A minibinder against a Thioclava HTH crp-type domain-containing protein

The surface this binder covers is formed by target helices, neighbouring strands and a loop. It mixes nonpolar patches, where side chains can be shielded from water, with charged residues that offer partners for salt bridges. The target is an HTH crp-type domain-containing protein from Thioclava, possibly a single domain of it, and the binder is a 65-residue miniprotein.

Target sequence: MTAPLRNAEAILHCAGCAGRNHGVCGSLSDRTLARVAQRARAISVAANDRLCEEDVTCHHIALVQSGMLRMQSHSLAGRRKITGLVVPGDSIGQIIRGTRDTAIEAVIDTRLCLFESANFAQLIEQEPELRRALCHQAENWTEKARRLSLLLGAYGPASRLRALLLLAPSIMPWKALPDGGGVLTMLLPRQDIADLIATTQETVSRSLHQFQKDGLIDILNARQFRLNDLEALSEGLEEIVHH

Starting binder: SFDEALEALRRFFRELRESDDDDGSAEQFLIAFQFLQYFQFNPPFDDDDDLEQFFAFFLRFIRRR

Here is the predicted structure of the unmutated complex.
Amino acid sequence: MTAPLRNAEAILHCAGCAGRNHGVCGSLSDRTLARVAQRARAISVAANDRLCEEDVTCHHIALVQSGMLRMQSHSLAGRRKITGLVVPGDSIGQIIRGTRDTAIEAVIDTRLCLFESANFAQLIEQEPELRRALCHQAENWTEKARRLSLLLGAYGPASRLRALLLLAPSIMPWKALPDGGGVLTMLLPRQDIADLIATTQETVSRSLHQFQKDGLIDILNARQFRLNDLEALSEGLEEIVHH
Amino acid sequence: SFDEALEALRRFFRELRESDDDDGSAEQFLIAFQFLQYFQFNPPFDDDDDLEQFFAFFLRFIRRR
Repeated sequence: MTAPLRNAEAILHCAGCAGRNHGVCGSLSDRTLARVAQRARAISVAANDRLCEEDVTCHHIALVQSGMLRMQSHSLAGRRKITGLVVPGDSIGQIIRGTRDTAIEAVIDTRLCLFESANFAQLIEQEPELRRALCHQAENWTEKARRLSLLLGAYGPASRLRALLLLAPSIMPWKALPDGGGVLTMLLPRQDIADLIATTQETVSRSLHQFQKDGLIDILNARQFRLNDLEALSEGLEEIVHH
Repeated sequence: SFDEALEALRRFFRELRESDDDDGSAEQFLIAFQFLQYFQFNPPFDDDDDLEQFFAFFLRFIRRR
């Protein structure tokens, strides 16, 4: 673990942080943000490395500064399921120590603000703005979880993939184009996509090629897609993508 | 059910957010946040009994106030 940020470093750190205007941090005044940042330690996690060293996730809260984490578990049969993504401005907290079946890993190189749980609990007691921002994040997560449950239970893999493509501009690099579409950089490799939407990598690949054949997207390279028609992509998914 | 548990969690966090109560709300938040993250890592998949026990425990916890 690195040393806690000094006051001057904390101020400069938040000014350049991708999460400053989103999620938990985006709801905080500059004064409250400075107090929260003074209690943080900065760490980096390389792509595909686990955040979850045995003590970190049990005793720490993390706020994502840049990058992306995936939350994952394994079924009894050993199949990986990605149960959530954690993006700049999001928190991920102390996890009930469980089985070796759960992990938090970096999708890409990720920087985090870490807090010991006791220090974070003190901040929550002392800073009503932080407490309210975290409650709001929790409320939003429960609504997203309900929509994901509906998506996985009532829709097929192609529709699930369309829903992911429609969500991705809000959490992954996106360059809007004048015609209403845009270029998406998909941060998740094909296997991660498959494990997030509960299908196979082969099905993901076939669905992407079918979407291109239908004119919905252009596959520019392994990681970049032009989304040509957001309205068409959203057809039949109004319950999932409107909120 | 899972939907009912999520709505109870959402309502609980909304009530905490709107509350002026400074007495014990941080502790309640941290415990509820742990339950929320447990659901995120262990969505009900194969065994409804575990979900029902977890939900019953959570409801008893939030009703203690």

At the outset, the binder's first helix lies along the target helix bearing C135, E139 and T142. Its second helix runs from target I124 past W141 to the strand residues M71 and T83. All structures and effects described here come from comparing computed models, not from measurement. Each candidate is made from the parent sequence, meaning the best design so far, and is compared with it. Mutations always refer to the binder.

1. F29Y, in the second helix, gives a predicted loss. Binder F29 rests against target I124, L134 and C135, whereas the tyrosine variant cannot be placed on the target with confidence. The added hydroxyl may be costly to bury in this nonpolar patch.

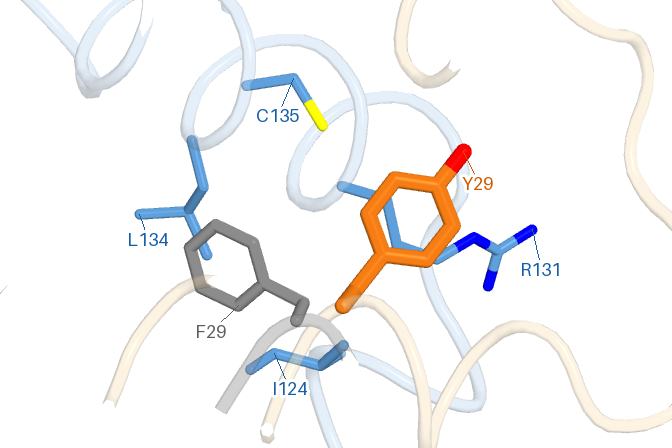
F29Y beside target I124, L134 and C135; in the close-ups the old side chain is gray, the new one orange and the target's residues blue. Each close-up shows one of several predicted models, with close polar atoms joined by dashes; the discussion ignores those that don't recur across predictions.

2. F41A, late in the second helix, leaves predicted affinity about level. The phenylalanine contacts target M71, I92, I95, T102 and I104, while alanine only grazes this region. Binder R14 gains a salt bridge to target E139, which may offset the lost packing. The parent sequence is kept.

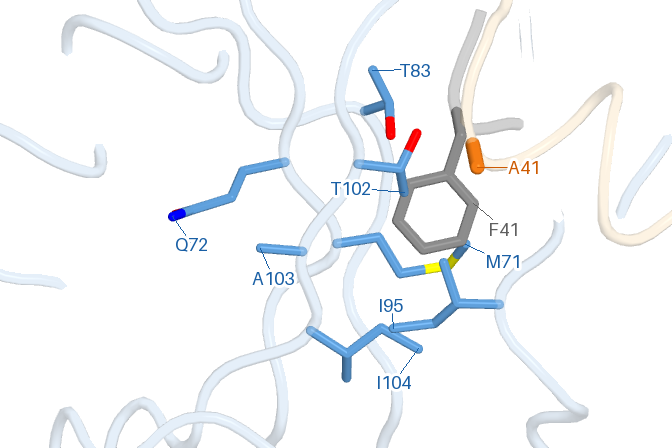
F41A with target M71, I95, T102 and I104.

3. With R14K+F41A, the modelled interface improves. In the first helix, K14 lies against target E139 as the arginine did, and A41 retains contact with target I95. Binder A26 reaches target R131, while binder Q37 loses its hydrogen bond to the backbone of target G93. Since F41A alone is neutral, lysine appears to help in this background, though its contacts do not show why. This candidate becomes the parent sequence.

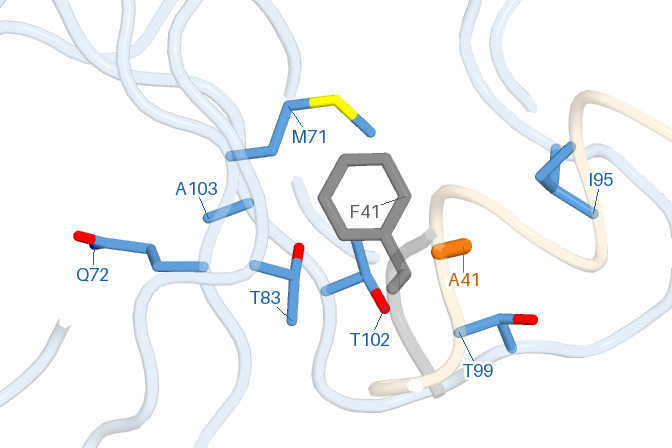
F41A with target M71, T83, I95 and T102.

4. For R10K+L16I, both in the first helix, predicted affinity falls. Binder R10 lies against target E139 and T142. Lysine keeps E139 and forms a salt bridge with E143, but leaves T142 and brings its positive charge near target R146. I16 sits more firmly on target C135 than the leucine did. Repulsion may outweigh the added contacts, but the two mutations cannot be separated here.

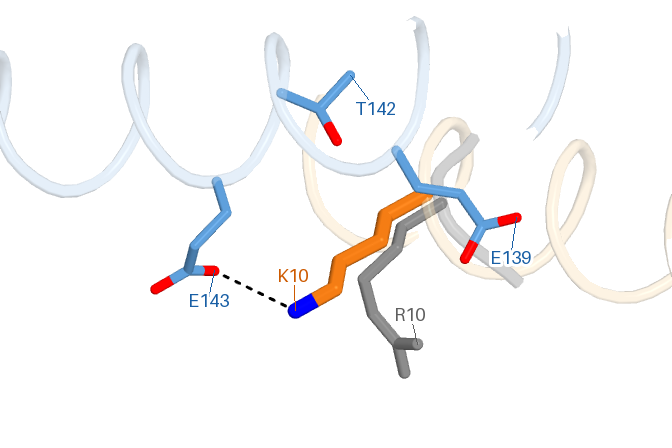
R10K with target E139, T142 and E143.

5. L16K+L30H, one mutation in each of the first two helices, is predicted to diminish binding. Position 16 still only brushes target C135, and H30 meets target A121 and I124 just as leucine did. Binder A26 loses target R131, and binder R10 comes close to the like charge of target R146. More polar side chains may suit these nonpolar neighbours less well, although either mutation could be responsible.

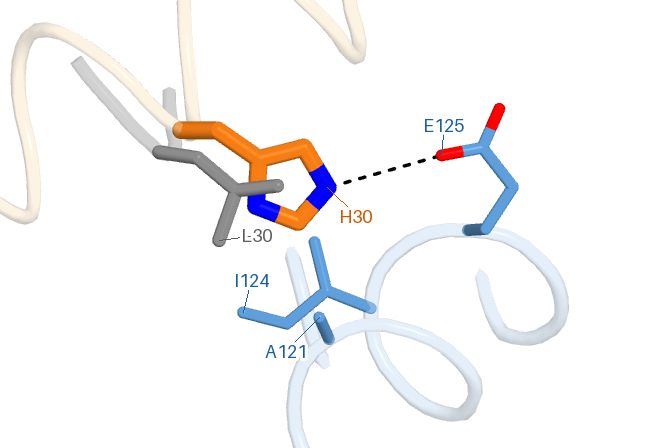
L30H with target A121, I124 and E125.

6. L9H+Q37N brings a large predicted loss. In the parent sequence, L9 of the first helix touches target T142 and Q37 of the second touches target G93. The variant has no reliable bound model. Histidine may disturb nonpolar packing, or the shorter asparagine may fall short of the target loop.

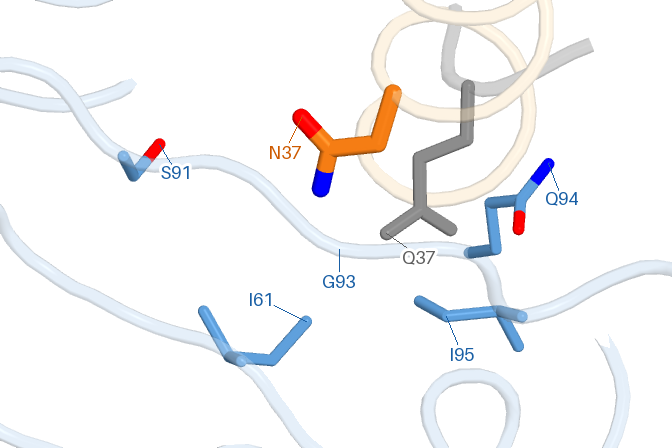
Q37N near target S91, G93 and Q94.

7. R10L, in the first helix, is expected to reduce affinity sharply. Arginine spans target E139 and T142, and with leucine the binder's position becomes uncertain. Leucine offers neither reach nor a charge to complement the glutamate. The lysine of candidate 4 is also part of a predicted loss, so positive charge alone may not be enough.

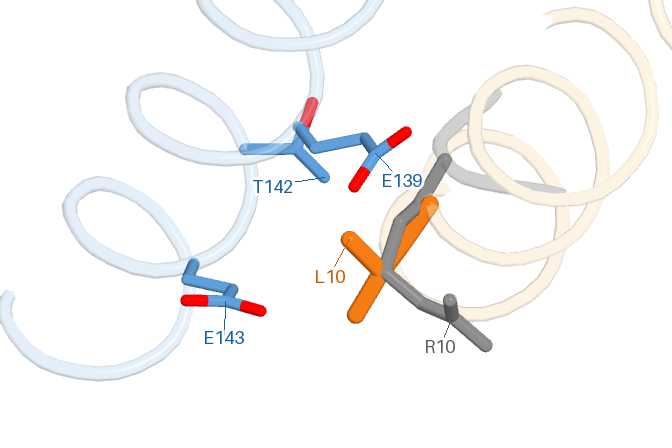
R10L with target E139, T142 and E143.

8. F45M, in the loop after the second helix, makes no appreciable difference to predicted binding. Phenylalanine just reaches target K81, while the flexible methionine settles against S73, S75, K81 and R100. The broader contact brings no evident benefit, perhaps because this edge is polar, and F45 stays.

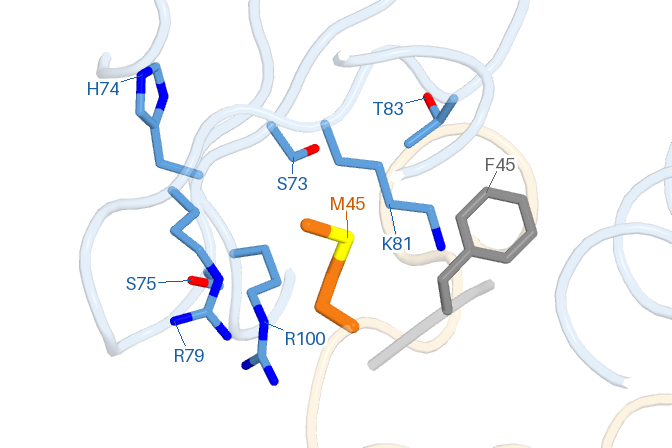
F45M with target S73, S75, K81 and R100, the old binder laid onto the new pose.

9. With F13P, in the first helix, the modelled interface deteriorates severely. Binder F13 covers target C135 and A138, and no dependable complex emerges with proline. Proline removes the aromatic surface and lacks the backbone NH needed for helical hydrogen bonding, so both packing and helix shape probably suffer.

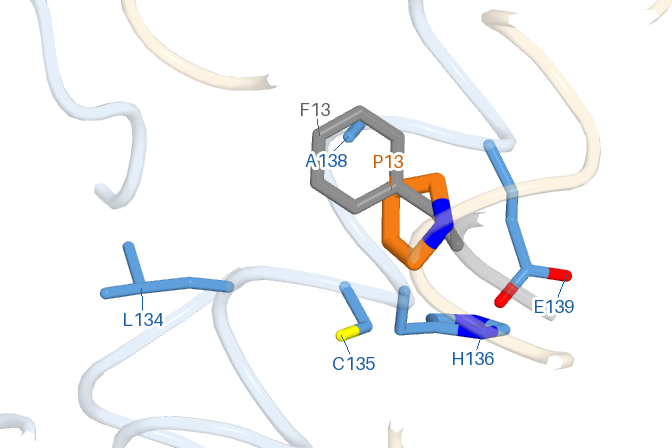
F13P near target C135 and A138, the variant laid onto the earlier design's pose.

10. P43I, just past the second helix, yields a large predicted gain. Proline touches target T83, and isoleucine keeps that contact while extending to target W141. Its branched hydrocarbon plausibly covers more of the tryptophan ring, and the loop is freed from proline's constraint. Binder L16 and L30 also gain contact with target C135 and E125 respectively, while binder L9 leaves T142 and Q40 leaves M71. The parent sequence now carries R14K+F41A+P43I.

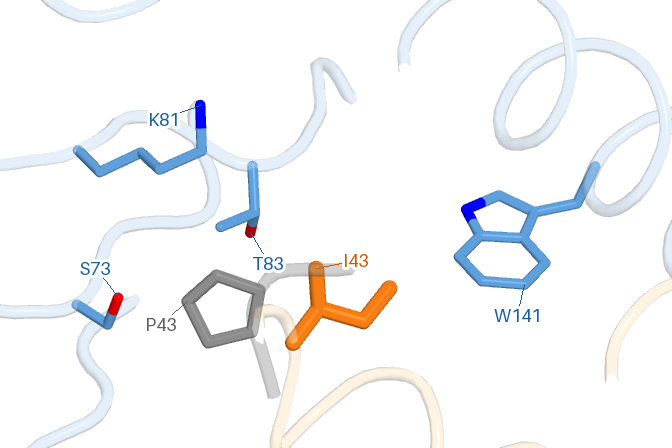
P43I with target K81, T83 and W141.

11. On combining F29Y+F45E, predicted affinity falls steeply. Y29 holds target I124 and L134 but gives up the phenylalanine's contacts with R131 and C135. Neither residue at loop position 45 engages the target consistently. The binder shifts, and its L6 loses target W141 and T142. The result agrees with candidate 1, but cannot be assigned to tyrosine alone.

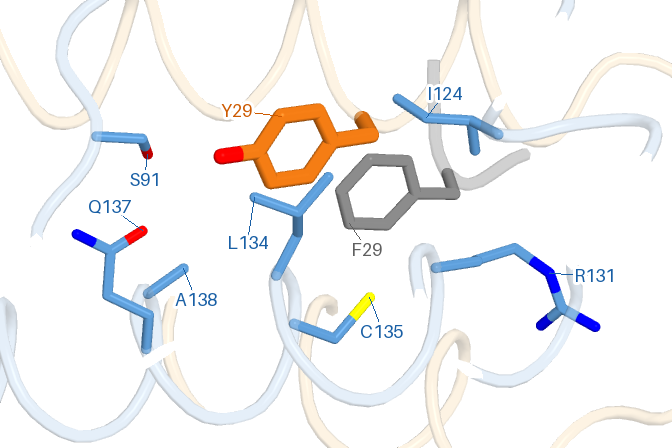
F29Y with target I124, R131, L134 and C135.

12. Q37Y+N42R, toward the end of the second helix, is predicted to diminish binding greatly. Where glutamine meets only target G93, tyrosine adds I61, I92 and a hydrogen bond to S91. R42 loses the asparagine's light touch on target R100, possibly through charge repulsion. Binder A41 also loses its backbone hydrogen bond to target T102, and binder L6 leaves T142, so the local additions come with losses elsewhere.

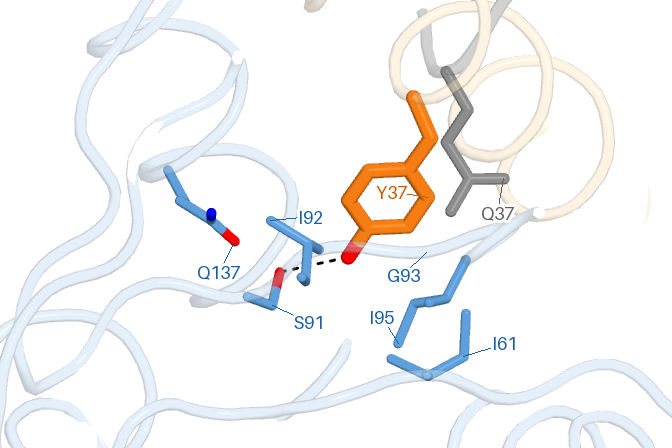
Q37Y with target I61, S91, I92 and G93.

13. The modelled interface deteriorates markedly with A26G+F45E. Near the start of the second helix, A26 fits against target E125 and R131, whereas glycine only skims A121, I124 and E125. Position 45 again has no stable partner. The binder moves, and its L30 trades target I124 and E125 for I61 and S117. Glycine may loosen the helix, but its share of the effect is unknown.

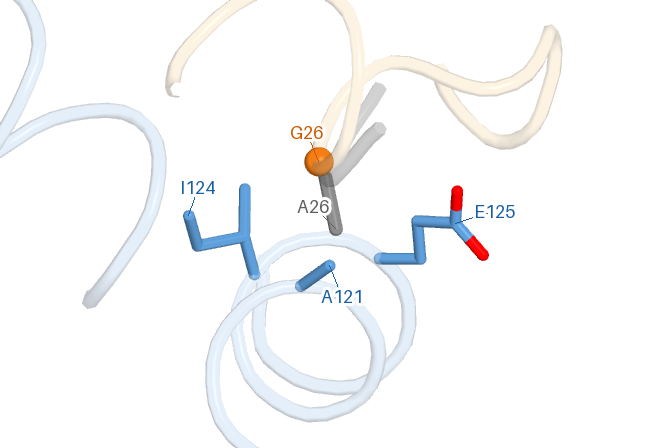
A26G with target A121, I124 and E125, the old binder laid onto the new pose.

14. F45E by itself produces a large predicted loss. The phenylalanine has no lasting target contact, and glutamate merely grazes target R100. Binder R10 loses target T142, and the backbone bond from binder A41 to target T102 disappears. Local contacts explain little, but another negative charge beside five consecutive binder aspartates may unsettle the loop, as neutral methionine would not. This mutation could account for much of the outcome in candidates 11 and 13.

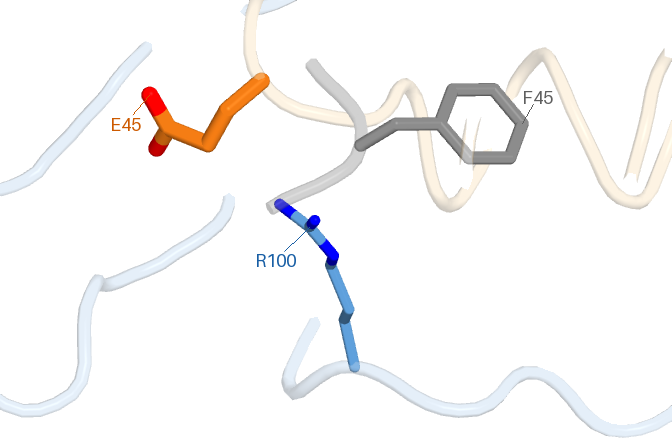
F45E near target R100.

15. A26G+Q34E, both in the second helix, is expected to reduce affinity substantially. Glycine again gives up alanine's snug fit on target E125 and R131. E34 touches target I96, which the parent's glutamine does not steadily reach. The binder is displaced, with its I43 leaving target W141 and its A41 losing the bond to T102. A shift in both glycine candidates suggests that alanine helps seat the helix, though A26G is never tested alone.

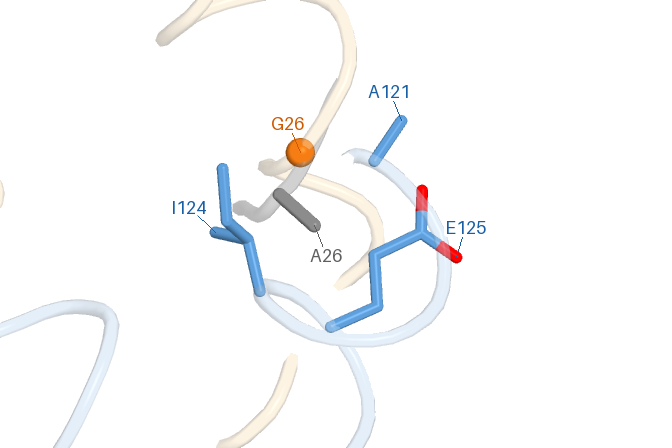
A26G beside target A121, I124 and E125, the old binder laid onto the new pose.

16. With L9Q, in the first helix, predicted affinity drops heavily. Leucine makes only marginal contact with target T142, yet the glutamine variant has no trustworthy placement. L9 may chiefly support the binder's own hydrophobic packing, which would also fit the result with histidine in candidate 6.

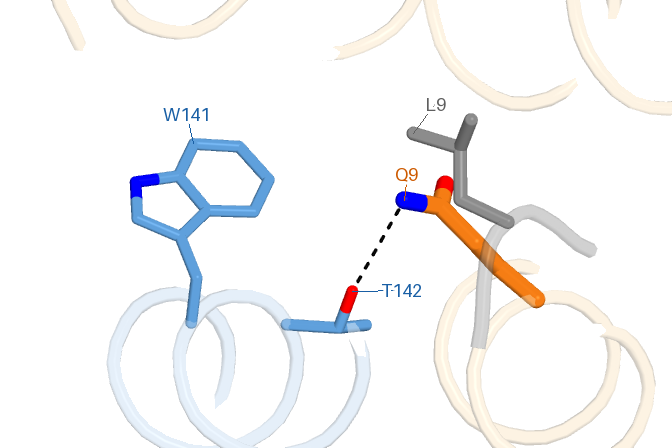
L9Q near target W141 and T142.

17. A large predicted loss follows F33V, in the middle of the second helix. Phenylalanine only brushes target I61, but with valine the complex cannot be modelled confidently. Direct contact hardly explains this. Valine is smaller and less suited to helices, so it may leave a cavity or weaken the helix.

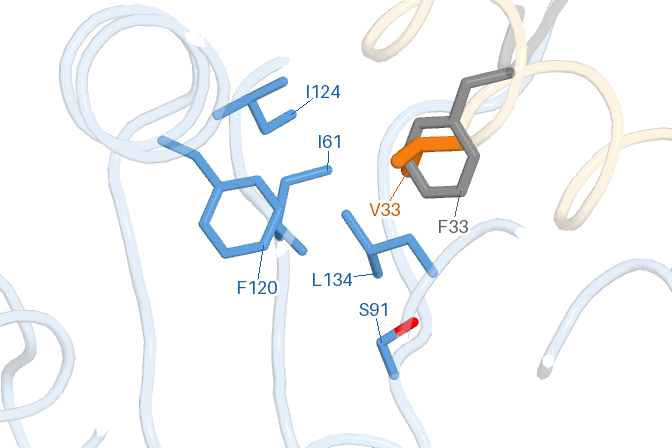
F33V with target I61, F120, I124 and L134.

18. D22S+Q37Y is predicted to diminish binding strongly. In the loop between the first two helices, serine loses the aspartate's faint contact with target R131. Y37 adds target I92 to its contact with G93 and hydrogen-bonds to the side chain and backbone of S91. Binder A26 and L30 lose target R131 and E125 respectively, and the A41 bond to target T102 breaks. As in candidate 12, the bulky ring may pry other contacts apart, although the accompanying mutation could contribute.

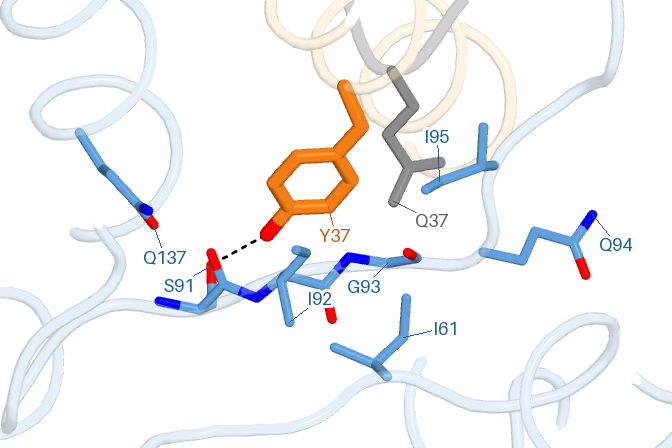
Q37Y with target S91, I92, G93 and Q94.

The best design overall is candidate 10, carrying R14K+F41A+P43I. Its interface is modelled with confidence and represents a large predicted gain over the start.

Final binder: SFDEALEALRRFFKELRESDDDDGSAEQFLIAFQFLQYFQANIPFDDDDDLEQFFAFFLRFIRRR

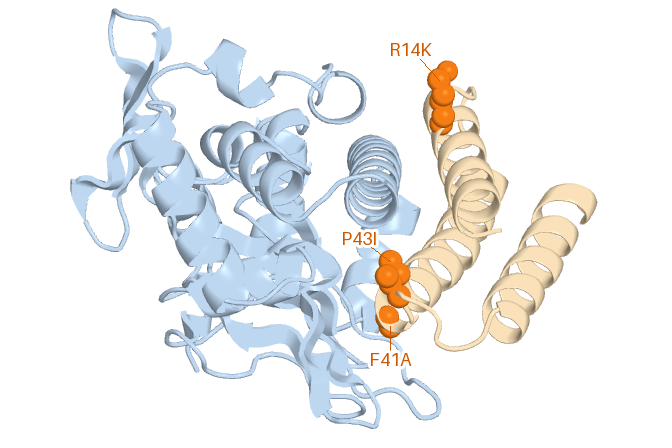
The whole final complex, with the target pale blue, the binder pale orange and the side chains that differ from the start as orange spheres.

For this target, the predictions favor nonpolar coverage of the helices: binder L6 on target W141 and T142, F13 on C135 and A138, and F29 and L30 around I124. Binder L36, F39 and Q40 gather at target W141, joined by isoleucine at 43, the clearest single improvement. Positive side chains at binder 10, 14 and 17 face target E139, with arginine preferred at 10, while binder D21 and D46 pair with target R132 and R100. Alanine suffices at 41, where the backbone bonds to target T102.

The predictions also favor keeping binder L9, F33 and an uncharged residue at 45, despite their scant target contact. They argue against proline at 13, a hydroxyl on the ring at 29, leucine at 10 and glutamate at 45. Glycine at 26 and tyrosine at 37 are more tentative warnings, since each appears only alongside another mutation.